# Nanobody replacements at the RuvC interface

The starting design was a nanobody (VHH) that set all three CDR loops against a largely helical surface of its target, the crossover junction endodeoxyribonuclease RuvC from Anaeromyxobacter dehalogenans.

Target sequence: MIVLGIDPGSRRCGYGVVAREGARLTVVESGVLVPGDLPMAQRLGRILDGLDALIARARPAEASVEAVFSGASPRSALVLGQARGVALAAAARAGLPVFEYAPSEVKLAFTGNGRAGKDQMLRTARMLLGAAPGLSDEADALAIAVCHLARRAFAVPAAGAGRAAAARAAAARLRPSRRDHRGTP

Starting nanobody: EVQLVESGGGLVQPGRSLTLSCAASGFLFHMYPMGWYRQAPGKQRELVAAIYVTETKYADSVKGRFTISRDNAKNSIYLQMNSLRPEDTALYYCAARRVFDDSYIYWGQGTQVTVSS

Here is the predicted structure of the unmutated complex.
């Protein structure tokens, strides 16, 4: 399972492509798209081109993007919205299902601290992924991808909805066996 | 070494409340989906409630009565059990697994909950 995490921005757009193989996470590719000192429309175009090329070569199955929240000035929120819209469009044109997570959810899933700062995000990327991100945007994008992989892997069937004795619908989609000591998933 | 230690079980009357606690050690707590299972005599172990990050799930038989919660600072999960019924009588187990590896489940020793007049 390969997931693309995107931390949108018009001047720096972080990306992280993470593969899950069983219990192991592997960083396939990560970095920051930097369009340069250009007018907004041209910056957004370069970010779109970069994301298109990334998706074509890495072939992720799903995309994960940080959800918008209120915070900065109306102008800053508009700029973020434009960059985010480009990321959503790139994923949608490639046929990728898109998932969104609040910043605090990403931080909580990745570090255990919903208010994690830059240093904690960088340390966690190193510890969990063996990654050495040069910029916090890259670490944030990796965290967005890991958050989605983790939330996706949390598949506990509702009582009465699954198969008998083993969390069966979720176990069947994730793994055929839950490996509990009762002998049935 | 991973350890899960339950506490808070006991004998209570129908309609009363109990809070179970499970203290975890020996692993990165936030990376583990955790839950409560129960086993009544002669029955199979069944899921009661599960939690990961902020997402929760409940067995239909306990929805609205039981609440699972998590405290990462204390490496603990809790089960608040309200409006207890005789059919809630069971041995309650804390369980944990790695979010990315559901082939291996860590179990606690269990804590007995008995609901009787």
């Amino acid at each position: 399972m390969i997931v693309l995490g995107i931390d949108p921005g018009s001047r720096r757009c972080g990306y992280g492509v993470v593969a899950r193989e069983g219990a192991r996470l592997t960083v396939v590719e990560s970095g920051v798209l930097v369009p340069g000192d250009l007018p907004m429309a041209q910056r957004l175009g370069r970010i779109l081109d970069g994301l298109d090329a990334l998706i074509a070569r890495a072939r992720p199955a799903e995309a994960s993007v940080e959800a918008v929240f209120s915070g900065a000035s109306p102008r800053s929120a508009l700029v973020l919205g434009q960059a985010r819209g480009v990321a959503l469009a790139a994923a949608a044109r490639a046929g990728l299902p898109v998932f969104e997570y609040a910043p605090s959810e990403v931080k909580l899933a990745f570090t255990g601290n919903g208010r994690a700062g830059k240093d904690q995000m960088l340390r966690t990327a190193r510890m969990l992924l063996g990654a050495a991100p040069g910029l916090s945007d890259e670490a944030d994008a990796l965290a967005i991808a890991v958050c989605h992989l983790a939330r996706r892997a949390f598949a506990v069937p509702a009582a009465g909805a699954g198969r008998a004795a083993a969390a069966r619908a979720a176990a069947a989609r994730l793994r055929p066996s839950r490996r509990d000591h009762r002998g049935t998933p | 070494e991973v350890q899960l230690v339950e506490s808070g079980g006991g004998l209570v009357q129908p309609g009363r409340s109990l809070t179970l606690s499970c203290a975890a050690s020996g692993f990165l707590f936030h990376m583990y989906p955790m839950g409560w299972y129960r086993q009544a005599p002669g029955k199979q172990r069944e899921l009661v409630a599960a939690i990961y990050v902020t997402e929760t799930k409940y067995a239909d038989s306990v929805k609205g009565r039981f609440t699972i919660s998590r405290d990462n600072a204390k490496n603990s999960i809790y089960l608040q059990m309200n409006s207890l019924r005789p059919e809630d009588t069971a041995l309650y187990y804390c369980a944990a697994r790695r979010v990315f590896d559901d082939s291996y489940i860590y179990w606690g020793q269990g804590t007995q909950v008995t609901v009787s007049s």

Every structure and outcome here came from computation, and no binding was measured. Numbering is sequential along each chain rather than by an antibody scheme.

In CDR1, H30 hydrogen-bonded to the backbone of target F110. Binder P33, A50, Y52 and E55 surrounded target F154, with E55 also forming a salt bridge to target R151. In CDR3, F100 lay among target R20, A23, L25, L149, A150 and A153. Each variant was built on and compared with the reference, the best design up to that point.

## H to N at position 30, D to L at position 101

This variant was far inferior by the score. Binder H30 had rested against target T111 and G112, and D101 against target A23. No reliable pose emerged afterwards, so the new contacts were unknown.

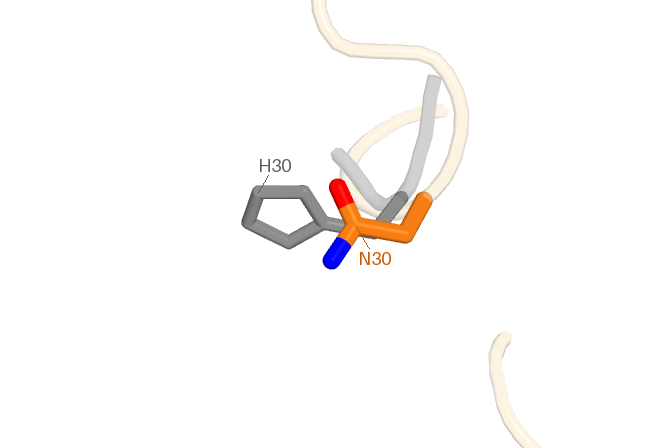
H to N at position 30, with the old side chain gray and the new orange; target residues, blue in close-ups, are too distant to appear. Dashes in these pictures mark polar contacts in a single prediction; only those that persist from model to model count as bonds in the text.

## D to E at position 102, S to D at position 103

The pair proved slightly inferior. In a shifted pose, CDR3's D103 gained a salt bridge to target R178, while E102 remained peripheral. Binder A50 left target F154, which may have offset the new charge pairing.

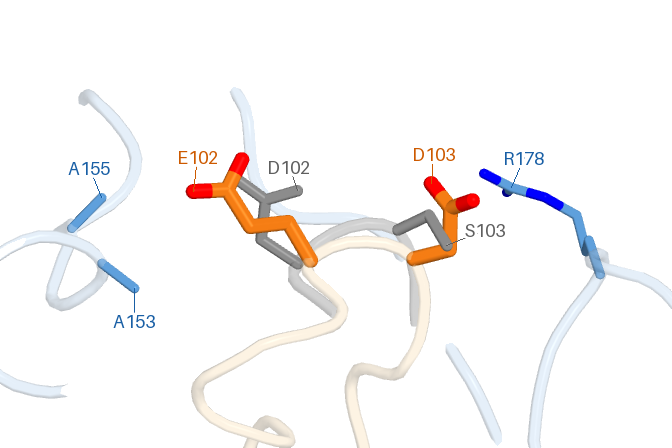
E102 and D103 with target A153, A155 and R178.

## A to L at position 50, I to V at position 51, D to N at position 102

By the score, the result was inferior, and its pose was uncertain. Binder I51 and D102 had only grazed the target, but A50 had sat against target F154, where leucine may have been too bulky.

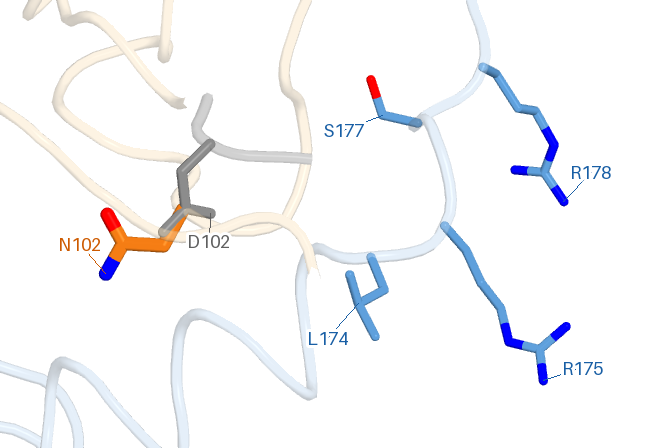
D to N at position 102, with target L174, R175 and R178.

## P to F at position 33, V to Q at position 99, D to E at position 102

Slightly superior by the score, this variant became the reference. The pose shifted, and CDR1's larger F33 reached target A153 as well as F154. The added nonpolar contact perhaps outweighed polar Q99's looser fit against target A150. Binder E102 only brushed target R20.

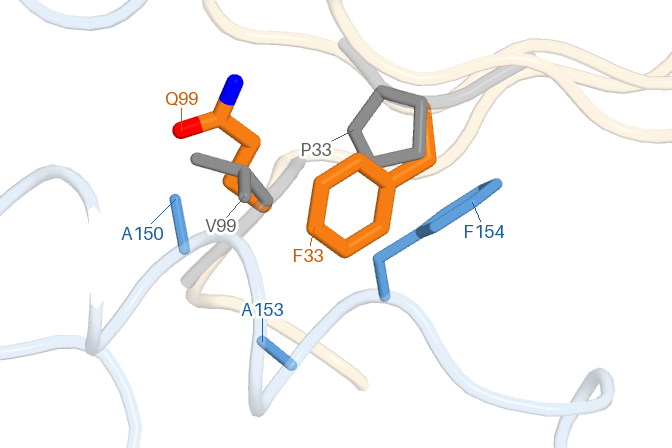
F33 and Q99 with target A150, A153 and F154.

## H to Y at position 30, T to G at position 54, I to T at position 105

These replacements were inferior and left no dependable pose. Of the old residues, only H30 had made substantial contact, with target T111 and G112, so it was the likeliest, though unproven, source of the decline.

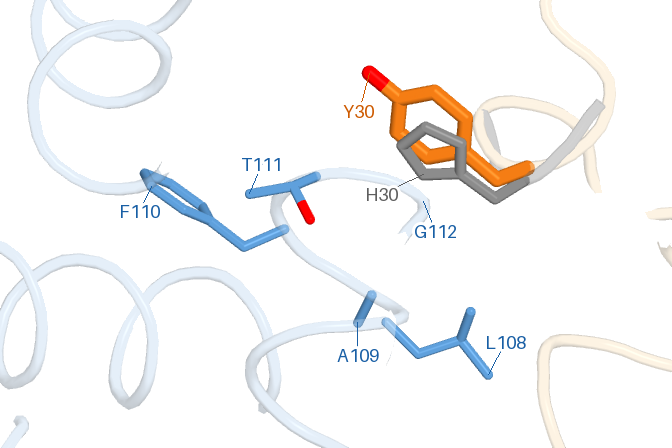
H to Y at position 30, beside target L108 through G112.

## Y to F at position 52, V to A at position 53, Q to V at position 99

This combination was far superior by the score and became the reference. Lacking the hydroxyl, CDR2's F52 kept target A150 and F154 and exchanged R151 for A109. The smaller A53 retained target L108, V99 regained target A150, and binder L28 met target M127. Nonpolar side chains plausibly suited this alanine-rich surface, although no replacement was isolated.

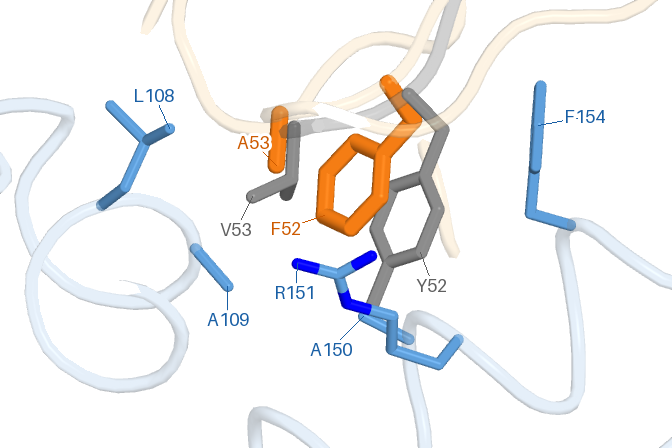
F52 and A53 with target L108, A109, A150, R151 and F154.

## K to I at position 57, F to T at position 100

The score rated this variant far inferior. In CDR2, I57 could not supply lysine's hydrogen bond to the backbone of target F154. Binder T100 kept target A23 and L25 but lost R20, V146, L149 and A150, suggesting that threonine was too small for this mostly hydrophobic pocket.

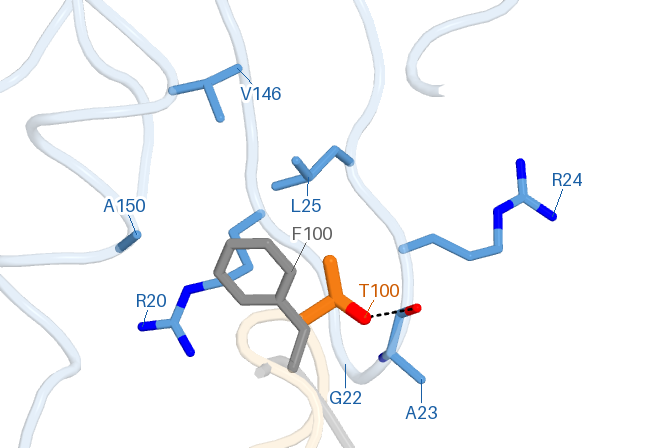
F to T at position 100, with target R20, A23, L25, V146 and A150.

## F to V at position 33, F to Y at position 52, R to S at position 98

Together these were far inferior. Binder V33 lost target A153, Y52 lost target A109, and CDR1 let go of target M127 and L128. Position 98 had no lasting contact either way. The restored hydroxyl may have fitted poorly in nonpolar surroundings.

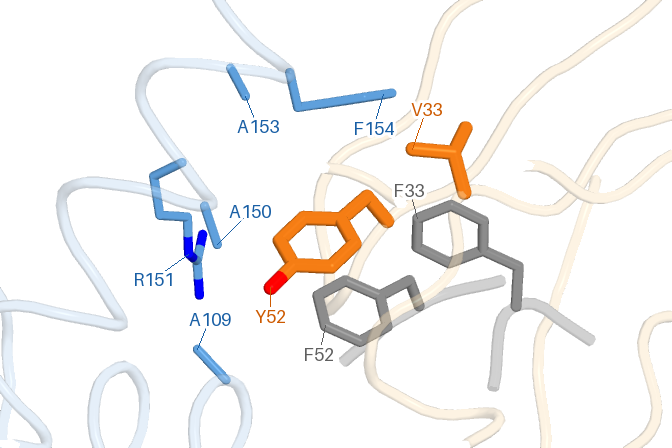
Y52 and V33 with target A109, A150, A153 and F154.

## K to F at position 57, E to I at position 102

A far inferior variant resulted. Binder K57's hydrogen bond to target F154 and E102's salt bridge to target R20 both disappeared, as neither hydrophobic side chain could form them. The nanobody shifted, placing F57 against target A166, A167 and A170.

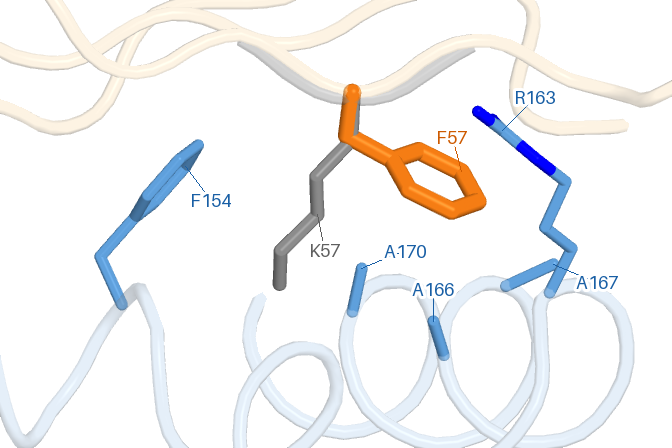
K to F at position 57, with target F154, A166, A167 and A170.

## F to V at position 33, Y to K at position 104

This pair was superior by the score and was carried forward as the reference. Binder V33 kept target F154 while giving up A153, and neither residue at position 104 held a steady contact. Binder E55 also came near the like-charged target E105. These contacts did not explain the gain.

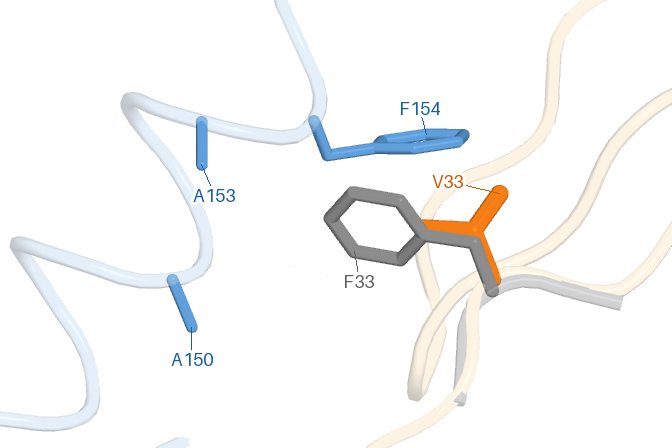
F to V at position 33, with target A150, A153 and F154.

## I to E at position 51, F to E at position 52, V to L at position 99

The variant was far inferior and could not be placed with confidence. Binder F52 had covered target A109, A150 and F154, with V99 also on A150. Burying a carboxylate there was probably costly, though E51 or L99 could have contributed.

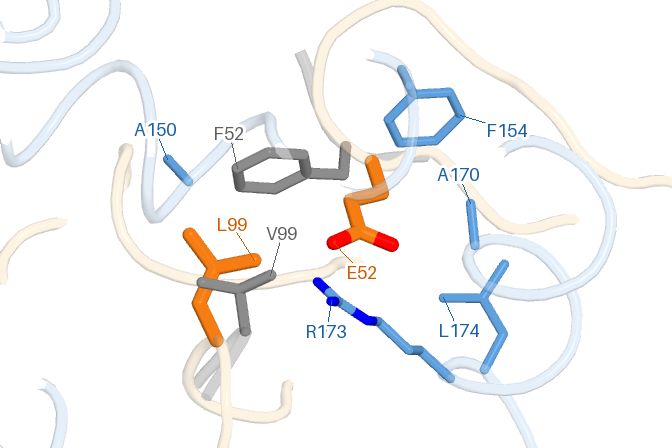
E52 and L99 with target A150, F154 and R173.

## M to I at position 31, E to P at position 102

By the score, these replacements were inferior. CDR1's I31 still met target L128, and position 102 stayed marginal. Binder A53 lost target A109 while other contacts formed, leaving no clear explanation.

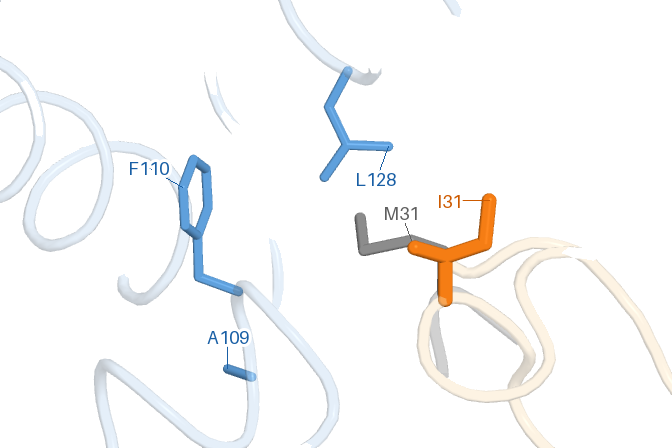
M to I at position 31, with target A109, F110 and L128.

## A to L at position 53, K to W at position 57, F to P at position 100

This set came out far inferior, with no trustworthy pose. Proline removed both the ring and the backbone NH of F100, whose main chain had bonded to target R20. The bulkier L53 and W57 may also have crowded target L108 and F154, respectively.

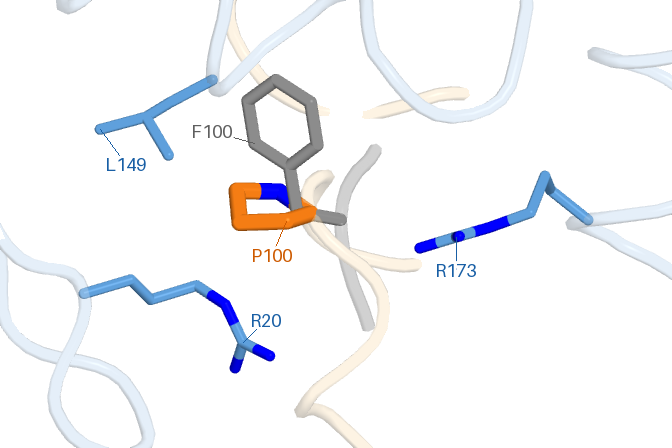
F to P at position 100, with target R20, L149 and R173.

## F to Y at position 52, A to V at position 53, T to G at position 54

The altered CDR2 was far inferior by the score. Binder Y52 again lost target A109, V53 reached target R151, and G54 made no stable contact. As the pose moved, hydrogen bonds from binder N72 to target G112 and binder F100 to target R20 broke. Added bulk or a looser loop may have unseated the nanobody.

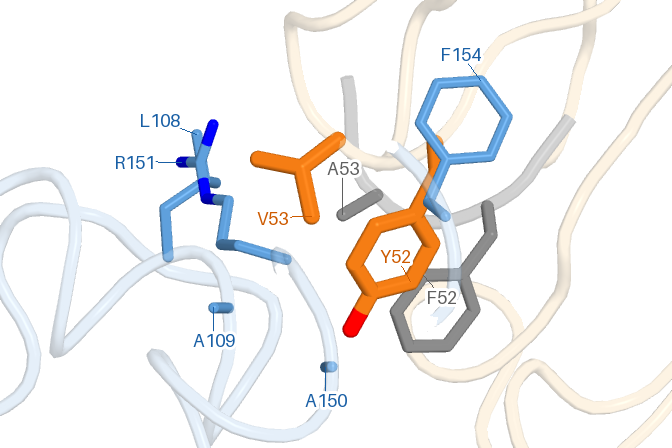
Y52 and V53 with target L108, A109, R151 and F154.

## I to L at position 51, E to Y at position 55, F to V at position 100

Against the reference, this variant was far inferior. In a shifted pose, binder Y55 traded the salt bridge with target R151 for a hydrogen bond to target E105, while L51 stayed peripheral. The short V100 no longer reached target L25, L149 or A150, probably leaving the pocket underfilled.

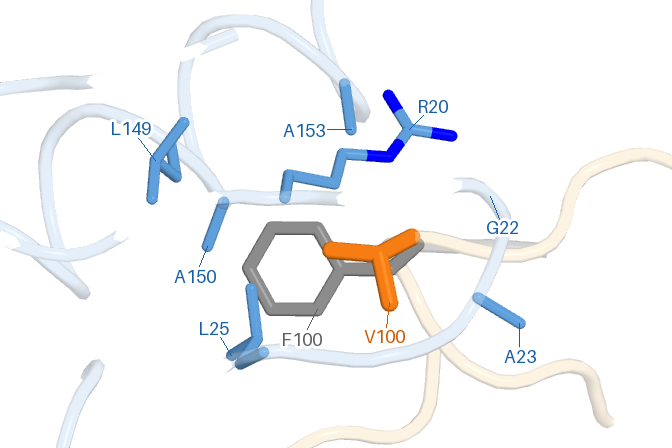
F to V at position 100, with target R20, A23, L25, L149 and A150.

## V to F at position 33, K to I at position 57, V to I at position 99

The outcome was inferior by the score. The nanobody moved and F33 regained target A153, but I57 lacked the hydrogen bond to target F154 and I99 only skimmed target A150. Those losses may have outweighed the ring's extra contact.

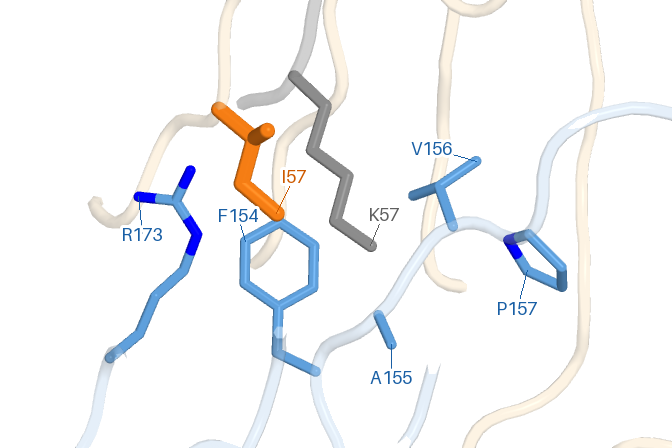
K to I at position 57, with target F154, A155 and R173.

## H to F at position 30, R to Y at position 97

These aromatic replacements were inferior. Binder F30 lay along target F110, T111 and G112 but could not reproduce histidine's hydrogen bond to that backbone. A new contact between CDR3's Y97 and target A158 apparently did not compensate.

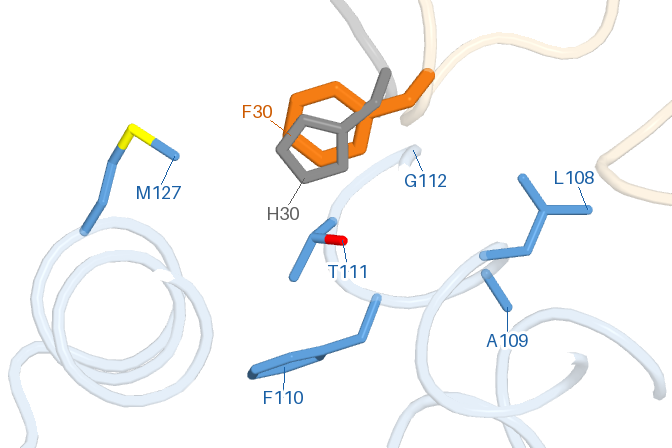
H to F at position 30, with target F110, T111 and G112.

## F to Y at position 27, R to F at position 97, F to L at position 100

By the score, this combination was far inferior. The pose changed, with binder F97 meeting target A161 and G162, while position 27 still had no regular partner. Binder L100 kept target R20 and L25 but lost A23, L149 and A150, suggesting that hydrophobicity alone could not replace the ring.

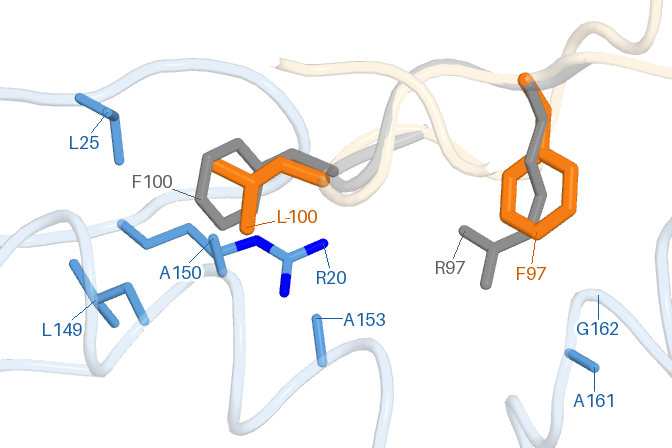
L100 and F97 with target R20, L25, L149, A161 and G162.

## The final design and what the target favored

The best design was the variant with F to V at position 33 and Y to K at position 104. It was far superior to the start by the score, had a confidently predicted interface, and differed from the start by carrying V33, F52, A53, E102 and K104.

Final nanobody: EVQLVESGGGLVQPGRSLTLSCAASGFLFHMYVMGWYRQAPGKQRELVAAIFATETKYADSVKGRFTISRDNAKNSIYLQMNSLRPEDTALYYCAARRVFDESKIYWGQGTQVTVSS

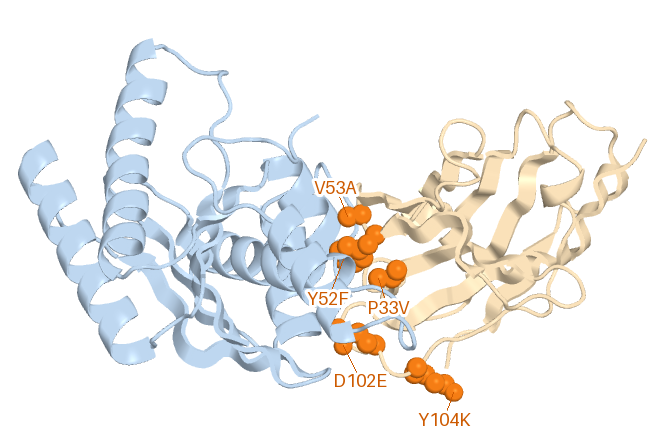
The final complex, with the target pale blue, the binder pale orange and side chains that differ from the start as orange spheres.

The predictions favored two phenylalanines in the binder: F100 between target R20, A23, L25, L149 and A150, and F52 across target A109, A150 and F154. Around them they favored compact nonpolar residues, with V33 and A50 on target F154, A53 on target L108 and A109, and V99 on target A150. Binder L28 and M31 extended the hydrophobic contact to target M127 and L128.

The preferred polar contacts were hydrogen bonds from binder H30, K57 and framework N72 to the target backbone at F110, F154 and G112, respectively, plus the salt bridge from binder E55 to target R151.

Predicted binding was poorer in variants that removed the ring at binder position 100, added a hydroxyl or charge at 52, enlarged 50 or 53, or replaced H30 or K57. Because replacements always came in groups, each of these preferences remained an inference.